# Fitting a nanobody to the helical face of YjjP

An arginine stands out on one helical face of YjjP, an inner membrane protein from Gammaproteobacteria: a long, positively charged side chain amid a methionine and several leucines. This review follows a 126-residue nanobody as a script mutates it against that surface, always working from the best design so far. All structures and binding effects here are computed, not measured.

Target sequence, possibly one domain of the protein: MMMEQAYQRGVTRACVQTALLLLQHGAESTVVVQMAQRLGIALGVESVECALTANAVVITTLSNQHCITTVRKIPIKASICKW

Starting binder: QVQLQESGGGLVQAGGSLRLSCAASGNISSLIAMGWYRQAPGKERELVASIITEEVIKYADSVKGRFTISRDNAKNTVYLQMNSLKPEDTAVYYCAAMDIFGDIDSFFSASSYDYWGQGTQVTVSS

Predicted starting complex, target first:
Amino acid sequence: MMMEQAYQRGVTRACVQTALLLLQHGAESTVVVQMAQRLGIALGVESVECALTANAVVITTLSNQHCITTVRKIPIKASICKW
Amino acid sequence: QVQLQESGGGLVQAGGSLRLSCAASGNISSLIAMGWYRQAPGKERELVASIITEEVIKYADSVKGRFTISRDNAKNTVYLQMNSLKPEDTAVYYCAAMDIFGDIDSFFSASSYDYWGQGTQVTVSS
Repeated sequence: MMMEQAYQRGVTRACVQTALLLLQHGAESTVVVQMAQRLGIALGVESVECALTANAVVITTLSNQHCITTVRKIPIKASICKW
Repeated sequence: QVQLQESGGGLVQAGGSLRLSCAASGNISSLIAMGWYRQAPGKERELVASIITEEVIKYADSVKGRFTISRDNAKNTVYLQMNSLKPEDTAVYYCAAMDIFGDIDSFFSASSYDYWGQGTQVTVSS
């Protein structure tokens, strides 16, 4: 396998963590999506899809025909009060 | 600002082992990655290892299988376990950290690391 699924899972989690950190520091949603996508590509996945909702970040990475999705809730107080 | 404090360097015989530590302090909430670079006399600084998560780690080819990077998030500390040391590993080892707002496209480049420690000398005698 050119990319191990454990590594791809780690990249997907790193993209989600990056998105959450950017949101916590007040980045606009378009910046959050773009940075998550850039990180995944730089780490070797073929594509990154990122969906931001009021309550959650959803990221899917694609590599070697394998999709891995990670969902994390946006902390309600941090996302409402700090933005 | 972020401060990085290295420790654990020293003199060791070839074939030996050494463990480096780097503690991060200050405004560390925006750090996305930490890593180790080294610079031998007369050479350019080069990547040794970098870590984002336990699953996302990059090593220089020259150290794969001998060195292991790890991170203790509770202590905001990154470690470099160096085994099977060779004289060519002799260098000043620098801890580095990347801010999330930096140049993420160059993730494996030294230019993407915003914060640097003062360095710790590792000398491997033959």

Numbering runs sequentially along each chain, with no antibody scheme. The arginine is target R38, which initially forms a salt bridge with binder D105 in CDR3. In the same loop, I100 rests on target T18, L21 and L22, F101 on L22 and H25, and I104 on M35, R38 and L39. Binder F107 and F108 meet target L43, as do I52 and V56 of CDR2, while binder E55 pairs with target R13.

## S30R+I100T

S30R+I100T appears detrimental to predicted binding, and the starting design stays. Binder S30, in CDR1, only grazes target H25, whereas I100 covers target T18, L21 and L22. The candidate cannot be placed reliably, so its contacts are unknown. A smaller, polar threonine may suit those leucines poorly, but the effect of the arginine cannot be separated out.

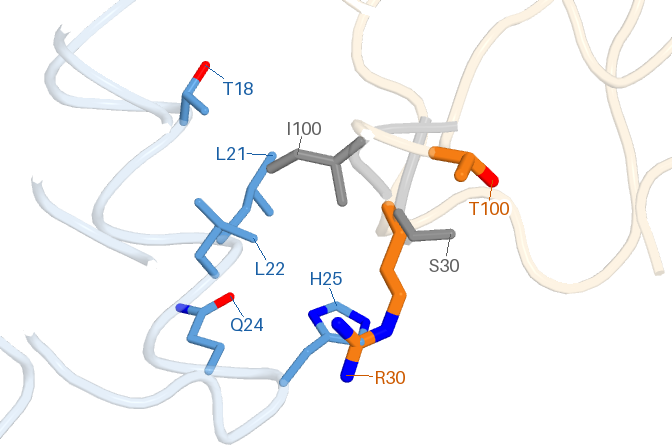
S30R+I100T laid onto the earlier pose near target T18, L21, L22 and H25, with old side chains gray, new ones orange and target residues blue. Throughout, dashed lines are the polar contacts of just the one model drawn; the discussion ignores those that don't recur across predictions.

## S29L

Variant S29L has lower predicted affinity than the best design so far and is dropped. Binder S29 sits in CDR1, just within reach of target L21 and H25. Leucine might seem a natural partner for L21, yet no dependable pose emerges. The faint original contacts do not explain the loss.

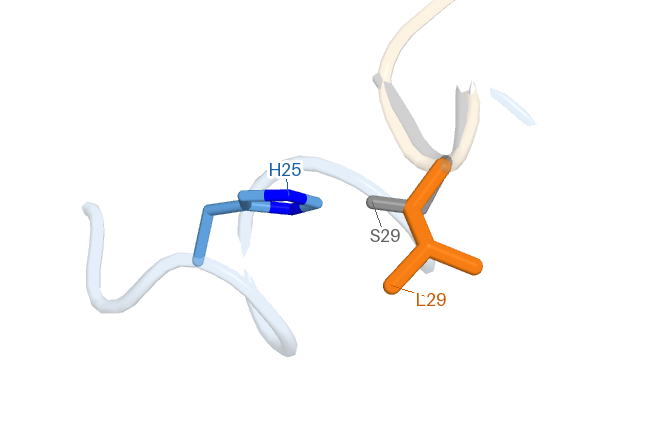
S29L laid onto the earlier pose beside target H25.

## E55P

With E55P, the binder is expected to bind about as tightly, and the mutation is not adopted. Binder E55 lies against target G10 and forms a salt bridge with R13. Proline gives up the charge and only brushes target A6, Y7, G10 and R13, while binder T53 loses its packing on target A14. The salt bridge therefore seems dispensable in this setting.

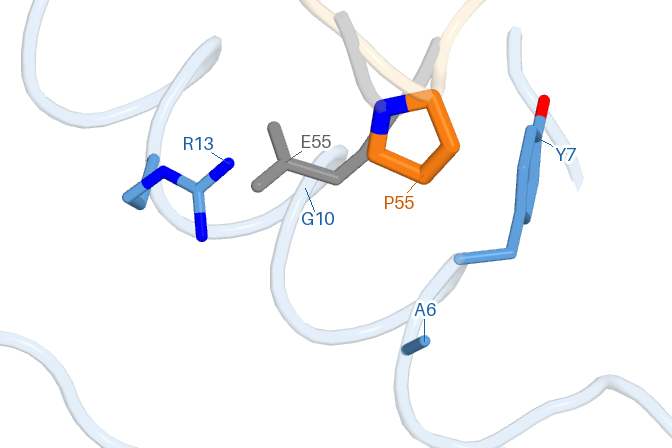
E55P with target A6, Y7, G10 and R13.

## I100L+F101V

The binder is altered by I100L+F101V, which loosens its predicted grip, so both are discarded. The original CDR3 pair spans target T18, L21, L22 and H25; the new pair yields no trustworthy pose. Both replacements are hydrophobic, suggesting that greasiness alone is not enough. Either the shifted branch point at 100 or the lost ring at 101 could be responsible.

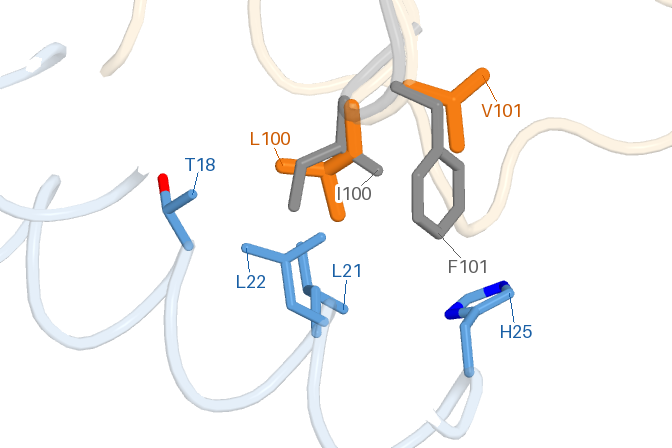
I100L+F101V with target T18, L21, L22 and H25.

## I100E

Applied to the best design so far, I100E disfavors binding in the prediction and is rejected. Isoleucine's contacts with target T18, L21 and L22 give way to an uncertain pose. This mutation isolates binder position 100, and the likely explanation is that a carboxylate is costly to bury against a largely nonpolar patch.

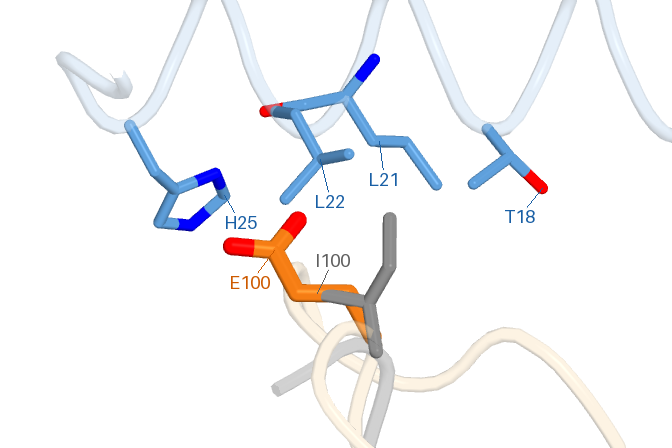
I100E laid onto the earlier pose near target T18, L21, L22 and H25.

## F108P

Following F108P, predicted binding is enhanced, and this candidate becomes the best design so far. The contacts do not account for the gain: binder F108 rests on target L43, proline makes no lasting contact, and binder T53 also loosens from target A14. Proline restricts the backbone and may favor a useful CDR3 shape, though that is only an inference.

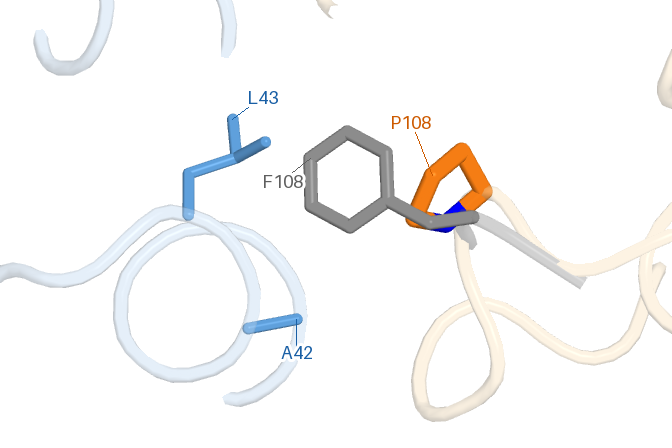
F108P with target A42 and L43.

## T53V+E55D

T53V+E55D appears strongly detrimental to predicted binding, so the F108P design stands. In that design, binder T53 skims target A14 and Q17, while E55 lies on G10 and pairs with R13. The candidate has no reliable pose. Aspartate shortens the reach toward R13, but the earlier tolerance of proline argues against blaming a broken salt bridge alone. Losing the hydroxyl at 53 may also matter.

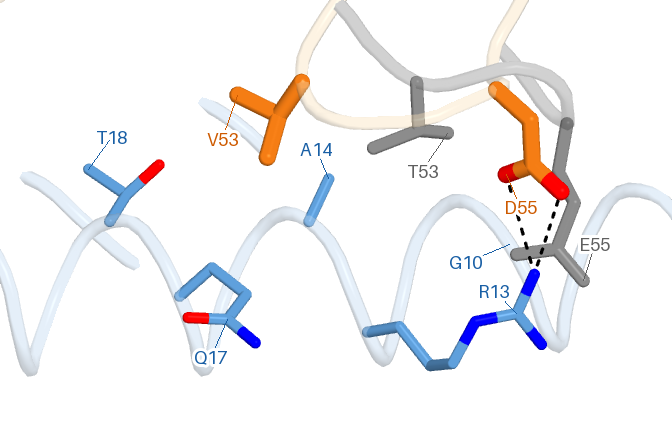
T53V+E55D with target G10, R13, A14, Q17 and T18.

## S30R+G102D

Variant S30R+G102D has predicted affinity similar to the best design so far and is not kept. Binder residue 30 now lies against target H25 as either serine or arginine, and residue 102 stays marginal to target M35. Binder F101 gains target A27, and binder D103 gains a salt bridge to R38, with no net benefit. That S30R is tolerated here points toward I100T as the earlier problem, although the backgrounds differ.

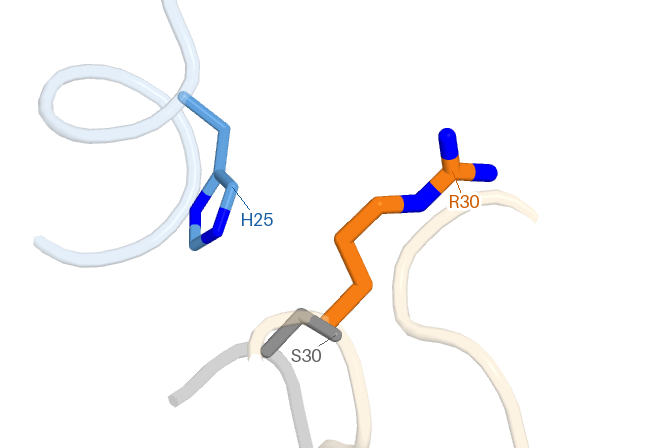
S30R beside target H25.

## I52F+T53N+M98R+A110E

With I52F+T53N+M98R+A110E, the binder is expected to bind less tightly, and the set is dropped. The pose shifts, and binder residue 52 trades target L43 for L39. Binder N53 packs against target A14 and Q17 and hydrogen-bonds to the A14 backbone and to T18. Binder I32 gains target T18 and L21, and E55 gains A14. Positions 98 and 110 in CDR3 make no steady contact before or after.

Meanwhile, binder S30 leaves target H25, and I104 leaves R38 and L39. The bulky phenylalanine or the new charges may be at fault; evidently, added hydrogen bonds do not ensure a better prediction.

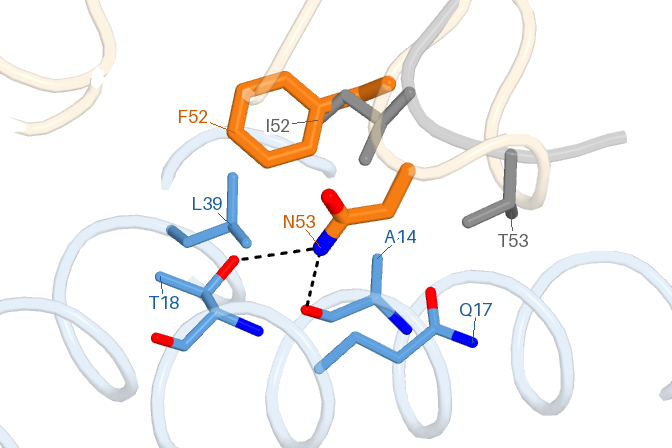
T53N and I52F with target A14, Q17, T18 and L39, the old binder laid onto the new pose.

## S29V+S30L+T53R+I104M

The binder is altered by S29V+S30L+T53R+I104M, which greatly loosens its predicted grip, and none of the four is kept. Beforehand, binder S29 hydrogen-bonds to target H25 and S30 lies against the same histidine. Binder T53 skims target A14 and Q17, and I104 covers M35, R38 and L39. Afterward, the complex cannot be modelled with confidence. Valine cannot supply the hydrogen bond, and a long arginine at 53 may crowd the helix, but the blame cannot be apportioned.

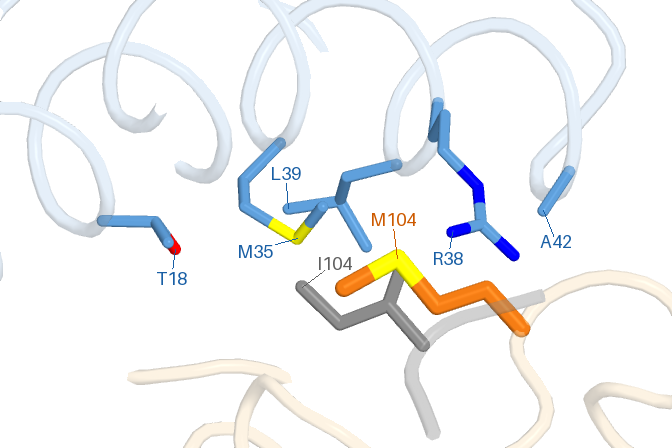
I104M with target T18, M35, R38, L39 and A42.

## I32L+I52A+T53N+M98I

Applied to the best design so far, I32L+I52A+T53N+M98I favors binding in the prediction, and all four are carried forward. The pose shifts. In CDR1, binder I32 only skirts target T18 and L21, whereas L32 settles onto T18 and L39. The smaller A52 keeps target L43, N53 just reaches A14, and I98 comes into light contact with M35, R38, L39 and A42.

Elsewhere, binder K58 gains target Y7, D61 gains M1, and D114 forms a salt bridge with R38. Binder S30 leaves H25, and I104 leaves R38 and L39. Trimming position 52 may let the nonpolar surfaces seat differently, but no single mutation can take the credit.

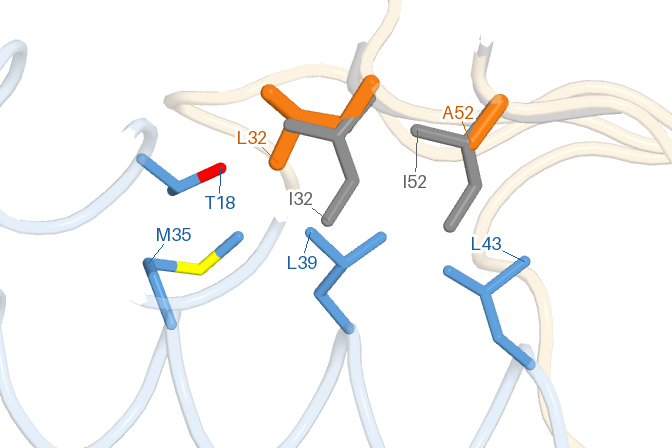
I32L and I52A with target T18, M35, L39 and L43, the old binder laid onto the new pose.

## I100V+I104V+F107H+Y113F

Following I100V+I104V+F107H+Y113F, predicted binding is essentially unaltered, and these CDR3 mutations are set aside. Binder V100 keeps target L21 and L22 but gives up T18, while V104 loses the isoleucine's contacts with V31, Q34 and M35. Residue 107 has no steady partner either way, and residue 113 rests on target A42 with or without its hydroxyl. Binder D61 leaves target M1. Valine preserves isoleucine's nonpolar, beta-branched shape, which may be why position 100 accepts it.

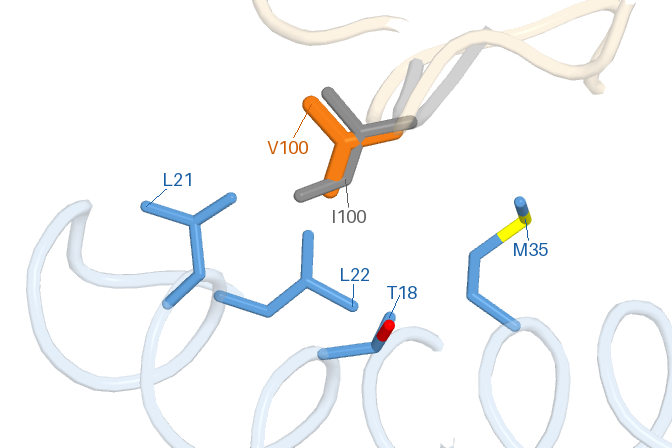
I100V with target T18, L21, L22 and M35.

## L32I+V56L+F101L+Y113E

L32I+V56L+F101L+Y113E appears strongly detrimental to predicted binding and is discarded. All four positions touch the target beforehand: binder L32 at T18 and L39, V56 at Y7, G10, V11 and L43, F101 at L22, and Y113 at A42. No credible pose remains. Leucine may be too long for the space over G10, and glutamate is an unlikely partner for alanine, but any of the four could contribute.

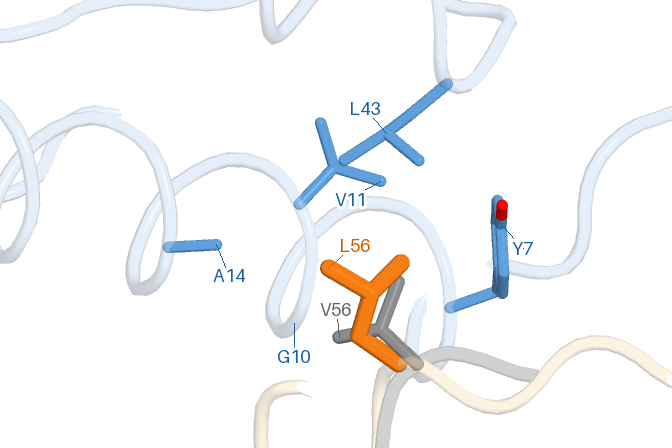
V56L with target Y7, G10, V11, A14 and L43.

## S50T

Variant S50T has lower predicted affinity than the best design so far, so serine stays. Binder S50, in CDR2, grazes target Y7; threonine grazes both Y7 and L43. These light contacts do not explain the loss, though the extra methyl group may crowd its surroundings.

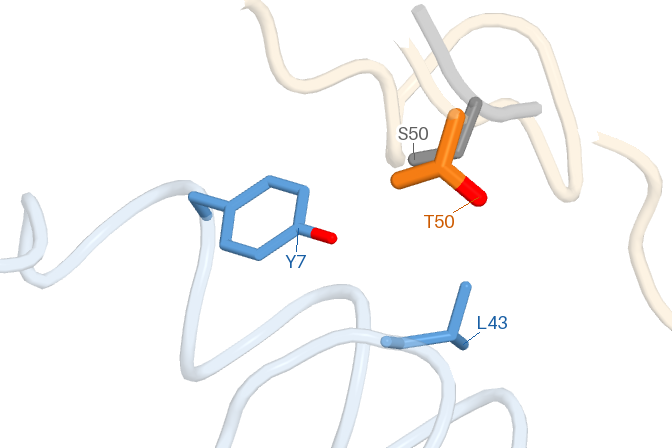
S50T with target Y7 and L43.

## L32I+I57L

With L32I+I57L, the binder is expected to bind less tightly, and both are rejected. Binder L32 bridges target T18 and L39, whereas isoleucine retains only L39. Residue 57, in CDR2, brushes target Y7 in either form. The lost T18 contact makes position 32 the likelier cause, with leucine's branch farther from the backbone perhaps fitting better, though I57L is not ruled out.

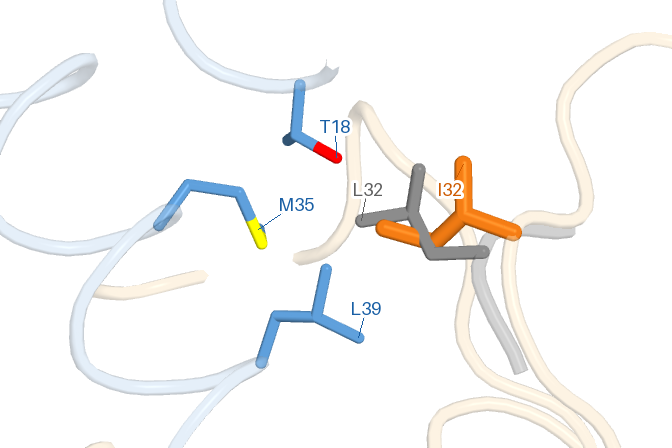
L32I with target T18, M35 and L39.

## F107M

The binder is altered by F107M, which leaves its predicted grip about as it was, and phenylalanine is retained. Neither side chain holds a steady target contact, consistent with a CDR3 position that contributes little in this design.

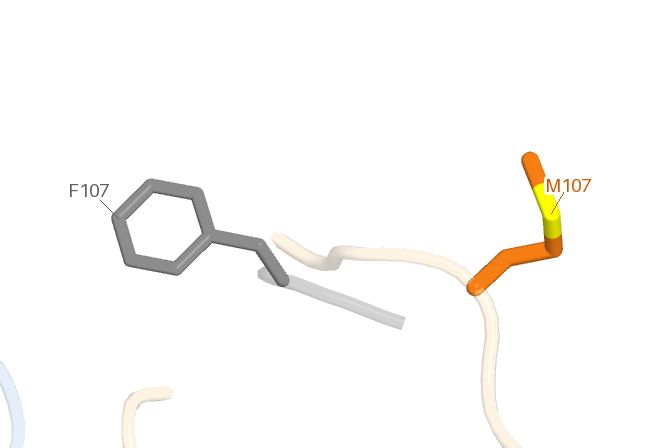
F107M, the old binder laid onto the new pose, with no target residue close enough to be drawn.

## K58R+D114Q

Applied to the best design so far, K58R+D114Q favors binding in the prediction, and both are kept. Binder residue 58, in CDR2, lies against target Y7 as lysine or arginine; the flat guanidinium group may suit the aromatic ring better. In CDR3, Q114 gives up the aspartate's salt bridge with target R38 and has no steady contact, while binder F107 gains target M35. Neither mutation is isolated, but the salt bridge seems expendable.

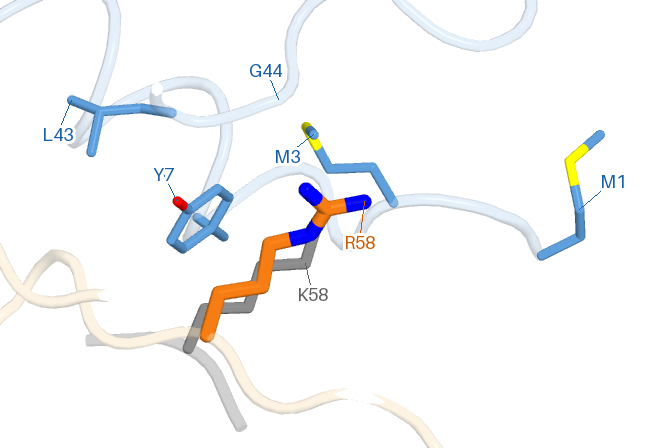
K58R with target M1, M3, Y7, L43 and G44.

## The final design

The overall best carries I32L+I52A+T53N+K58R+M98I+F108P+D114Q. It has a confidently modelled interface and is predicted to bind far better than the starting design.

Final binder: QVQLQESGGGLVQAGGSLRLSCAASGNISSLLAMGWYRQAPGKERELVASIANEEVIRYADSVKGRFTISRDNAKNTVYLQMNSLKPEDTAVYYCAAIDIFGDIDSFPSASSYQYWGQGTQVTVSS

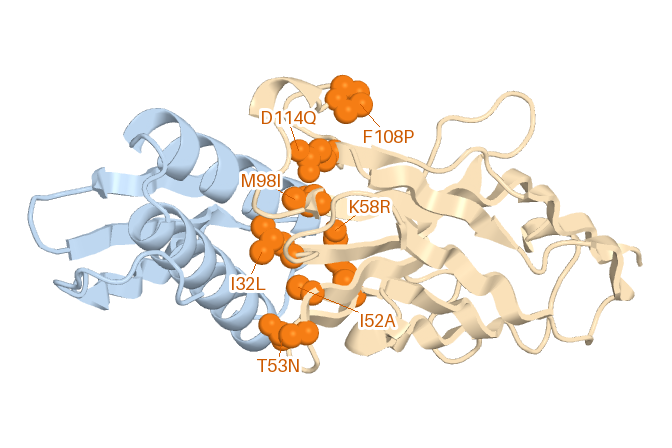
The final complex, with the target pale blue, the binder pale orange and side chains that differ from the start as orange spheres.

## What the target wants

The predictions favor closely fitted nonpolar side chains across YjjP's helices. Binder position 100 needs a nonpolar residue, isoleucine or apparently valine, against target L21 and L22, with F101 alongside on L22 and H25. Binder L32 spans target T18, M35 and L39, supported by I98 on L39 and I104 on Q34 and M35. In CDR2, compact A52 and V56 meet target L43, while V56 and R58 contact Y7. An aromatic residue at 113 covers target A42, and proline is favored over phenylalanine at 108.

Salt bridges appear less important. Binder E55 still pairs with target R13, but proline is tolerated there in the starting design. Target R38 ends up against binder F107 and hydrogen-bonded to the backbone of S109, with no acidic partner.

The predictions argue most directly against glutamate at binder position 100, leucine at 29 and threonine at 50. Evidence from combined mutations also counsels caution about removing the ring at 101, restoring isoleucine at 32, or adding bulk at 52 and 56.